# Fitting an antibody to a transcobalamin-like domain

A phenylalanine sits on one of this target's strands, tucked between a run of acidic residues and a tryptophan. It belongs to a transcobalamin-like C-terminal domain-containing protein from Cellulomonas sp. KH9, and the binder is an antibody Fv. Every structure and binding outcome here comes from computation, with nothing measured at the bench.

Target: MSVHLRSDGDLSALEVLEKSGIDYAVQGEGANAFVTGVAGYAPADDEFWALYVDGVASTVGAGSVSVEVGATIEWRLEAIE

Starting antibody: VH: QVQLVQSGAEVKKPGSSVKVSCKASGGKFRYYVISWVRQAPGQGLEWMGWIIVRFGNTNYAQKFQGRVIITADESSNTAYMELNSLKSEDTAVYYCAKGRIGRGLFFIGGNEGNKEIWGQGTMVTVSS VL: DIVLTQTPLSLPVSLGDQASISCRSSQSVVDSDGDDLLHWYLQKPGQSPKLLIYKASNRASGVPDRFSGSGSGTDFTLKISRVEAEDLGVYFCSQLDSDIRFTFGAGTKLELK

A model of the two together, with the target as the first chain:
């Protein structure tokens, strides 16, 4: 399951999600934010929402990742294997 | 069975640094959140910071910001805590504790208490 | 930062007594889901801390039912209905704030009279 967004400004990945109008949930704030729900789906205990920017998995939190205009943002539901 | 095994005791001089290791076994280290907590002799517990291994991001307690570096190495299943510019007040037992990612961040004392694992502790003594 | 104040700091008991330990936070520890992010640990001599109670009132796996947690918002209590020798040690409350930072109370030493 995945959700795709595009940036239309110099925003963090979290800000793009906030402005998208899609239901979302977070734990923490700003640079420490961890997304716990996207499109109304709260993952099972063995799942999480992973962030990809232009096809590359982010190694930083959604509040810290700046995305350029036109960047492709993917929120992907991944299992803990 | 998940286990956290920490490196051995260290004696350090003021002004030096220490790097304590925390090796995980029996689980999926990539998905861990490793927290570091210290306890000075006869004193309470003091949270220092955490790392989310999958993402590499860290959060440090204000008191230790600028002196502590927490890292993780997936190839060895080992987390590290480095404390710089040591003072005698840094004499303590240093613990690592395991949580994990999932729906949220499961830290020590979090939503899945029965999955919380602590290392055995590492005594660091700072003396002249 | 949120300050946790434990009372008493030392609690002398006889085996079989009831024991009650208080933890008061300087700010509410309730998260956006309405859960109290206040936890209790026991540290026995020479051991790592062990989680006893999470989210104010939930016993961790393997914790006997003589331990109970209660309270909400800023005022929390840990009770032991009948103290046993294995219950002796130092009890800490802890909390998680909105920036995902932890603090601990100063501890309460449960010890024999």
């Amino acid at each position: 399951m995945s959700v795709h967004l595009r940036s239309d400004g110099d925003l963090s990945a979290l800000e793009v999600l906030e402005k998208s109008g899609i239901d979302y949930a977070v734990q923490g704030e700003g640079a420490n934010a961890f997304v716990t729900g996207v499109a109304g789906y709260a993952p099972a205990d063995d799942e999480f929402w992973a962030l990809y920017v232009d096809g590359v998995a982010s190694t930083v939190g959604a509040g810290s990742v700046s995305v350029e205009v036109g960047a492709t943002i993917e929120w992907r539901l991944e299992a803990i294997e | 069975q998940v286990q956290l095994v920490q490196s051995g005791a260290e004696v350090k001089k003021p002004g030096s640094s220490v790097k304590v290791s925390c090796k995980a076994s029996g689980g999926k280290f990539r998905y861990y959140v490793i927290s570091w907590v210290r306890q000075a002799p006869g004193q309470g517990l003091e949270w220092m910071g955490w790392i989310i291994v999958r993402f590499g991001n860290t959060n440090y307690a204000q008191k230790f910001q600028g002196r502590v570096i927490i890292t993780a190495d997936e190839s060895s299943n080992t987390a590290y805590m480095e404390l710089n510019s040591l003072k005698s007040e840094d004499t303590a037992v240093y613990y690592c504790a395991k949580g994990r990612i999932g729906r949220g961040l499961f830290f020590i004392g979090g939503n899945e208490g029965n999955k919380e694992i602590w290392g055995q502790g590492t005594m660091v003594t700072v003396s002249s | 930062d949120i300050v946790l104040t434990q009372t008493p700091l030392s609690l002398p008991v006889s085996l079989g007594d009831q024991a009650s330990i208080s933890c008061r936070s300087s700010q509410s520890v309730v998260d956006s889901d309405g859960d109290d992010l206040l936890h209790w640990y026991l540290q026995k001599p020479g051991q790592s801390p062990k989680l006893l109670i999470y989210k104010a009132s939930n016993r961790a796996s393997g914790v006997p039912d003589r331990f109970s947690g209660s309270g909400s918002g800023t005022d929390f209590t840990l009770k032991i209905s009948r103290v046993e020798a294995e219950d002796l040690g130092v009890y800490f409350c802890s909390q998680l704030d909105s920036d995902i930072r932890f603090t601990f109370g100063a501890g309460t030493k449960l010890e024999l009279k």

H: and L: mark heavy- and light-chain residues, numbered sequentially along each chain; unprefixed residues are the target's. Each step is compared with the parent, the leading design at that point.

## CDR-H2 and CDR-L3

Step 1 applies H:Arg54Tyr/L:Ser98Asp to a starting antibody that cannot be placed reliably, so the old contacts are unknown. Predicted binding is improved, and both edits stay. H:Tyr54 rests against Phe48, while L:Asp98 finds no consistent partner. Aromatic packing is a plausible cause, though the edits are not tested separately.

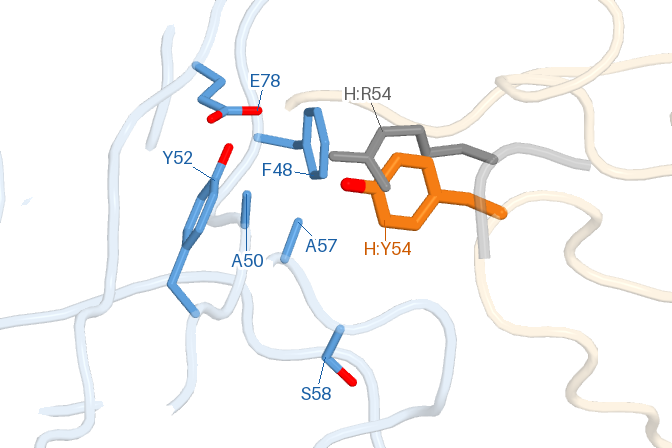
H:Arg54Tyr near Phe48, with the old side chain gray, the new one orange and target residues blue. Each close-up shows one of several predicted models, with close polar atoms joined by dashes; the description keeps to bonds found in a majority of the models.

Step 2 is H:Asn57Phe/H:Gly104His. The asparagine hydrogen-bonds to the Ala31 backbone, and the glycine grazes Gln27, Phe34 and Thr36. Predicted affinity falls, so the parent stands. The pose becomes uncertain, leaving no contacts to show which edit is responsible.

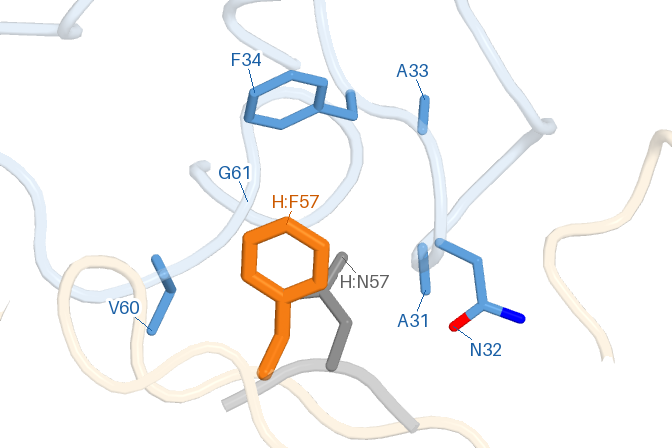
H:Asn57Phe beside Ala31, Asn32 and Ala33.

## CDR-H3 and CDR-H1, around Phe34 and Phe48

Step 3, H:Gly102Pro/H:Arg103Lys, changes a glycine that brushes Phe34, Asp45, Glu47, Phe48 and Ile80, and an arginine lightly touching Thr36, Pro43, Ala44, Asp45 and Glu47. The pair is a predicted loss and is dropped. No dependable pose emerges; proline may forbid a backbone shape that glycine allows.

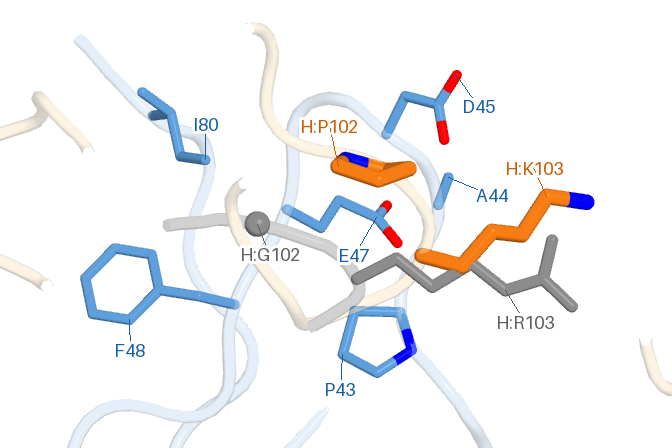
H:Gly102Pro/H:Arg103Lys with Pro43, Asp45, Glu47 and Phe48.

In step 4, H:Gly104Arg alone replaces the glycine near Gln27, Phe34 and Thr36. This is predicted to be advantageous and joins the parent. Arginine grazes the same residues, so contacts do not explain the gain. Its positive charge may suit this acidic target.

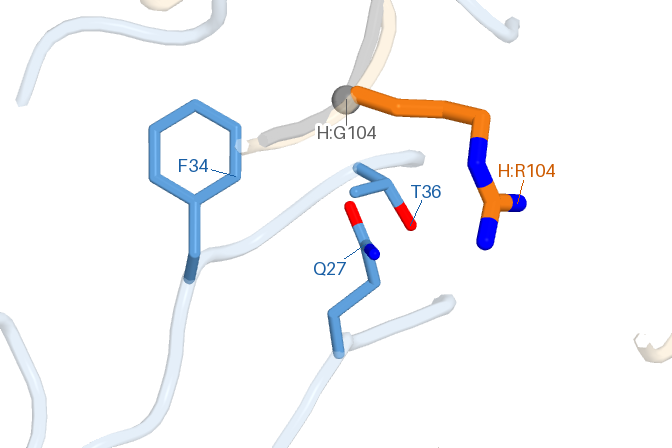
H:Gly104Arg near Gln27, Phe34 and Thr36.

Step 5 makes H:Tyr31Thr, where the tyrosine lies against Phe48 and Ile80. The variant is predicted to bind much more weakly, and tyrosine stays. Threonine keeps Ile80 but loses Phe48, probably because it is too short to span both.

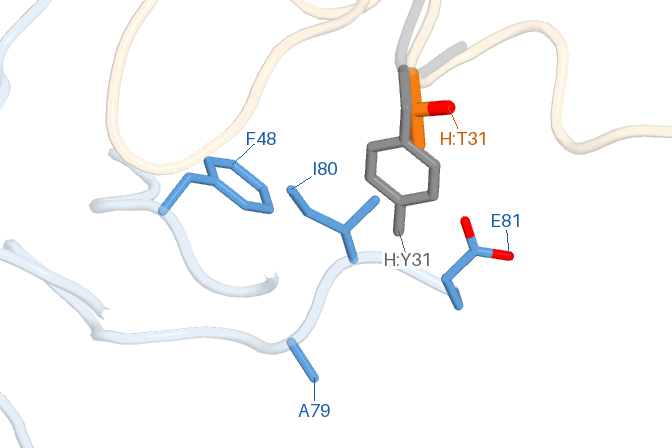
H:Tyr31Thr with Phe48, Ile80 and Glu81.

Step 6, H:Gly102Ile, returns to the glycine skimming Phe34, Asp45, Glu47, Phe48 and Ile80. Predicted affinity falls sharply, and the edit is discarded. This change alone leaves the antibody without a trustworthy placement, suggesting that the loop needs glycine's small size or flexibility.

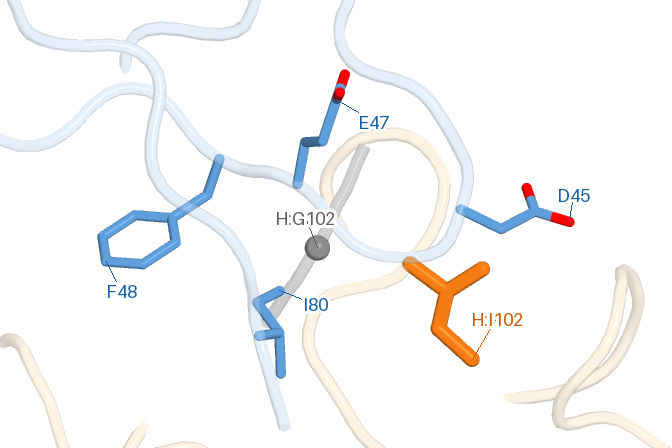
H:Gly102Ile among Asp45, Glu47, Phe48 and Ile80.

Step 7 combines H:Arg100Lys/H:Leu105Gly. The arginine hydrogen-bonds to the Asp45 backbone and leans on Ile80; the leucine covers Phe34 and bonds to Gln27 through its backbone. A large predicted loss rules out the pair. Lysine only grazes Asp45, glycine holds no lasting contact, and H:Arg103 loses its backbone bond with Glu47. Lost packing may outweigh what appears elsewhere, including a salt bridge from H:Lys28 to Glu81.

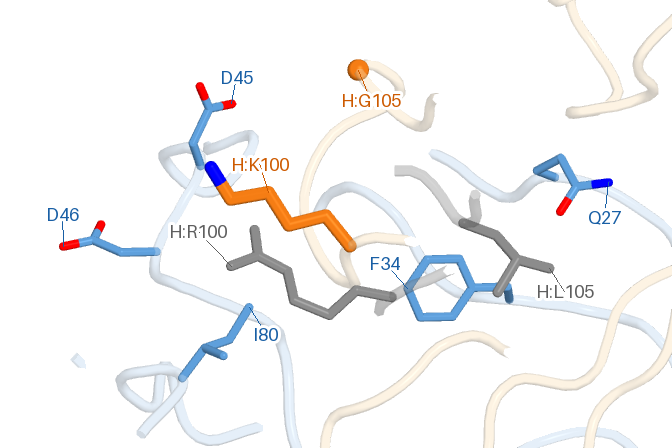
H:Arg100Lys/H:Leu105Gly with Gln27, Phe34, Asp45 and Ile80.

Step 8 is H:Gly102Lys/H:Arg104His, at two positions with only glancing contacts, both including Phe34. It is predicted to be severely damaging, and neither edit is kept. The model cannot settle on a pose. Every replacement tried for H:Gly102 shares that result, although histidine could contribute here.

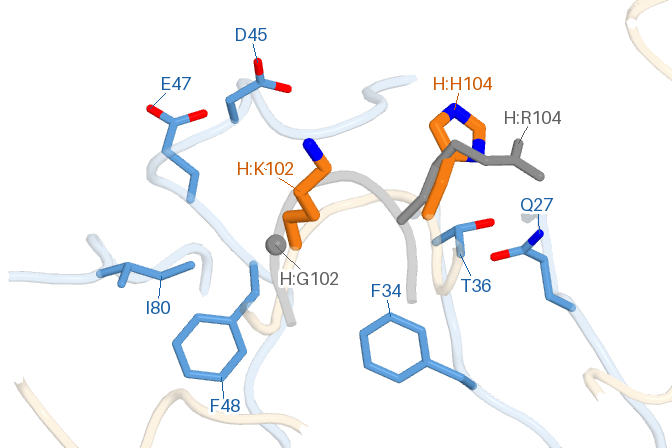
H:Gly102Lys/H:Arg104His near Gln27, Phe34, Glu47 and Phe48.

## CDR-H2 and CDR-H3, around Asn32 and Phe34

Step 9 tries H:Ile52Lys/H:Leu105Tyr. The isoleucine just reaches Phe34, while the leucine sits against it and makes its backbone bond to Gln27. Predicted binding is greatly reduced, so the parent is retained. Again the pose is unreliable. Putting a charge or a hydroxyl beside the nonpolar ring may be costly.

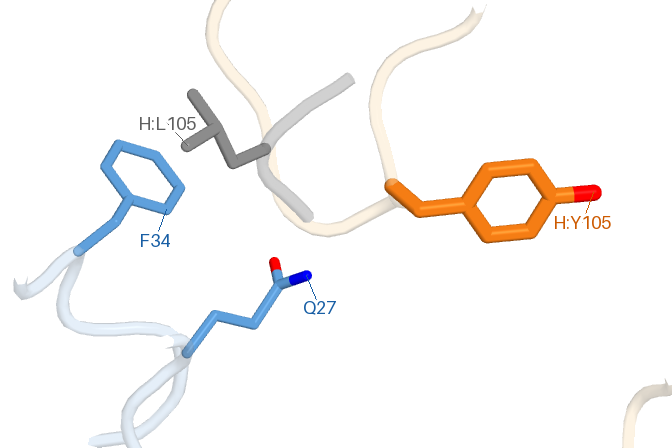
H:Leu105Tyr near Gln27 and Phe34, with the variant overlaid on the parent's pose.

Step 10, H:Asn57Val/H:Leu105Phe, replaces the asparagine bonded to Ala31 and that same leucine. Predicted affinity rises, and both edits carry forward. Valine nestles against Asn32 and phenylalanine against Phe34. H:Ile52 now presses on Phe34, H:Ile101 meets Ile80, and H:Thr58 hydrogen-bonds to Asn32. Broader packing seems to outweigh lost hydrogen bonds, including those to Asp45 and Glu47, but neither edit can claim sole credit.

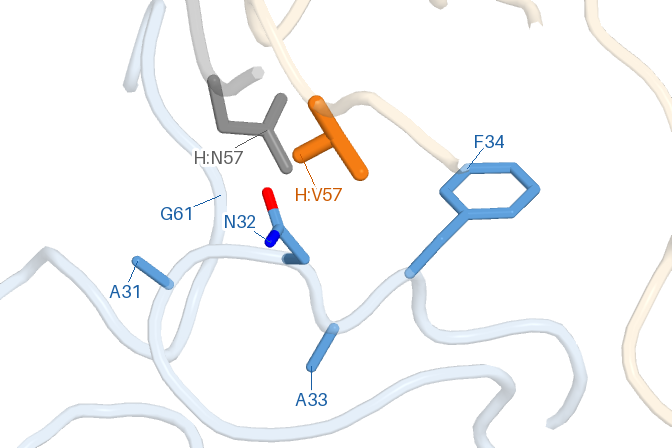
H:Asn57Val beside Ala31, Asn32 and Phe34.

Step 11 makes H:Thr58Val, at the threonine now bonded to Asn32. The design is predicted to bind more tightly and becomes the parent. Valine bonds to Asn32 through its backbone, so the hydroxyl appears dispensable. H:Tyr31 gains contact with Glu81, while H:Arg103 leaves Ala42 and H:Arg104 leaves Asp45. These shifts offer no clear explanation for the gain.

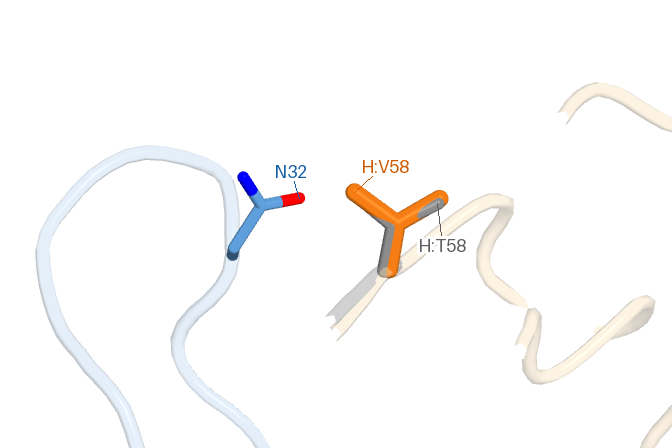
H:Thr58Val next to Asn32.

## The loops around Phe48 and Ile80

Step 12 is H:Ile101His/L:Ile100Ala. The heavy-chain isoleucine bridges Phe34, Phe48 and Ile80, and the light-chain one rests on Gln27. Predicted binding is reduced, and both isoleucines remain. Histidine keeps only Ile80, and alanine scarcely reaches Gln27. Thinner packing at either place could account for the result.

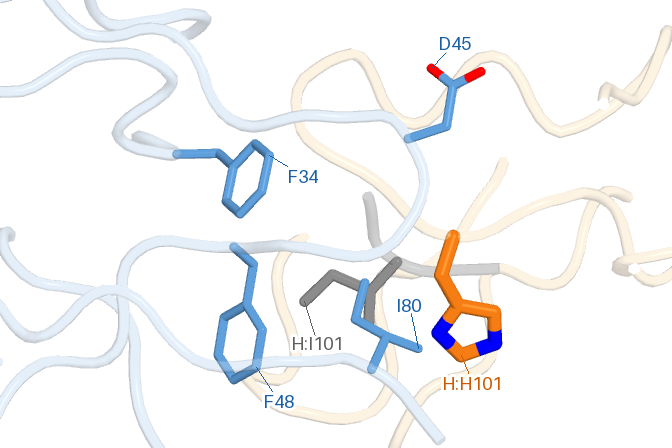
H:Ile101His with Phe34, Phe48 and Ile80.

Step 13, H:Ile101Tyr/H:Phe105His, changes the same bridging isoleucine and a phenylalanine that, in this parent, no longer touches the target consistently. The outcome is a large predicted loss, and the pair is set aside. Yet tyrosine keeps the isoleucine's partners, and histidine lies against Asp45 and hydrogen-bonds to it. H:Arg103 slips off Pro43, but the contacts hardly explain so steep a drop.

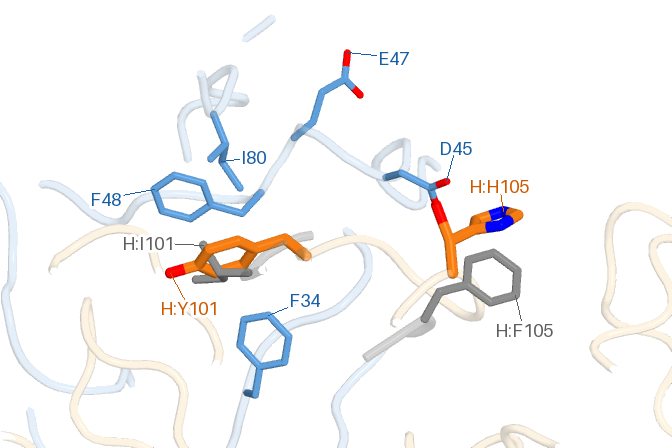
H:Ile101Tyr/H:Phe105His with Phe34, Asp45, Phe48 and Ile80.

Step 14 pairs H:Ile52Thr/H:Phe55Ala. The isoleucine leans on Phe34; the phenylalanine contacts Phe34, Phe48, Val60 and Gly61, and shares a backbone hydrogen bond with Gly61. Predicted affinity falls steeply, leaving the parent in place. No convincing pose survives, probably because the two smaller residues together remove much of the loop's hydrophobic surface.

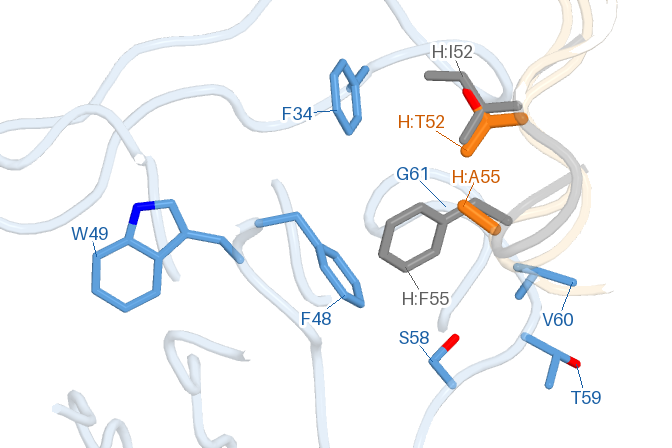
H:Ile52Thr/H:Phe55Ala near Phe34, Phe48, Val60 and Gly61, with the variant overlaid on the parent's pose.

Step 15, H:Phe29Tyr, adds a hydroxyl to a CDR-H1 residue with no regular target contact. It is predicted to be damaging and is not adopted. Tyrosine also stays off the target, while H:Arg100 gains contact with Ile80. The interface does not explain the loss; the hydroxyl might disturb the antibody's own packing.

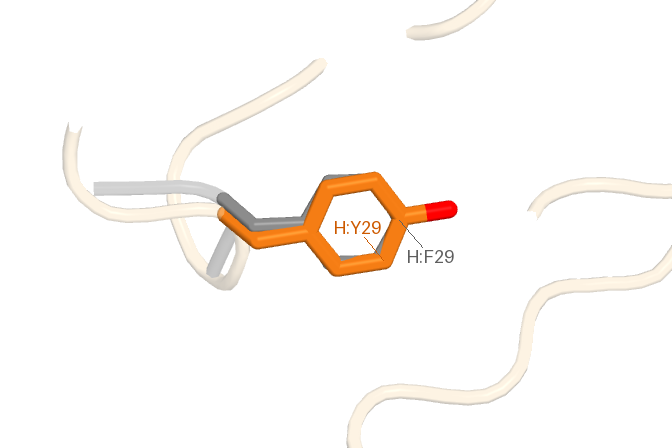
H:Phe29Tyr, with no target residue close enough to draw.

## The whole interface

The best design comes from step 11 and carries H:Arg54Tyr/H:Asn57Val/H:Thr58Val/H:Gly104Arg/H:Leu105Phe/L:Ser98Asp. It has a confidently modelled interface and is predicted to bind far more tightly than the start.

Final antibody: VH: QVQLVQSGAEVKKPGSSVKVSCKASGGKFRYYVISWVRQAPGQGLEWMGWIIVYFGVVNYAQKFQGRVIITADESSNTAYMELNSLKSEDTAVYYCAKGRIGRRFFFIGGNEGNKEIWGQGTMVTVSS VL: DIVLTQTPLSLPVSLGDQASISCRSSQSVVDSDGDDLLHWYLQKPGQSPKLLIYKASNRASGVPDRFSGSGSGTDFTLKISRVEAEDLGVYFCSQLDDDIRFTFGAGTKLELK

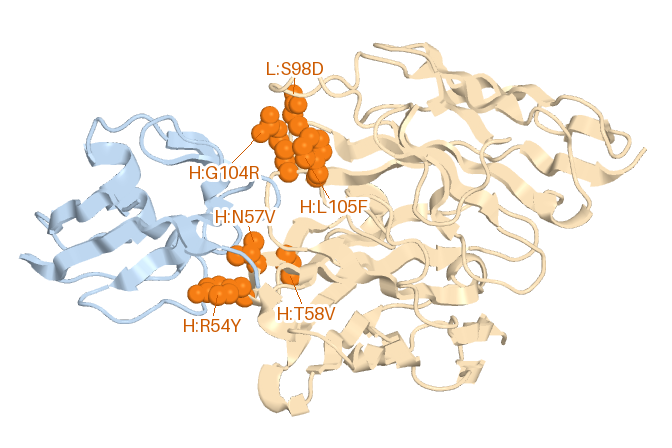
The final complex, with the target pale blue, the binder pale orange and side chains that differ from the start as orange spheres.

The predictions favor hydrophobic cover over Phe34, Phe48 and Ile80. That means aromatic rings at H:Tyr31, H:Tyr54, H:Phe55 and H:Phe106, and branched nonpolar side chains at H:Ile52 and H:Ile101. Only H:Tyr31 is tested by replacing it alone.

Around that patch, the favored design sets H:Val57 and H:Val58 by Asn32, while L:Ile100 and the backbone of L:Asp98 meet Gln27. Positive residues line the acidic edge, with H:Lys28 pairing with Glu81 and H:Arg103 lying along Pro43, Ala44 and Asp45. Arginine is also preferred over glycine at H:104.

The predictions argue against replacing H:Gly102, shrinking the residues that cover the two target phenylalanines, or adding a hydroxyl to H:Phe29. Polar replacements at H:52, H:101 and H:105 also fare poorly, though always in paired edits, and a new hydrogen bond is no guarantee of tighter predicted binding.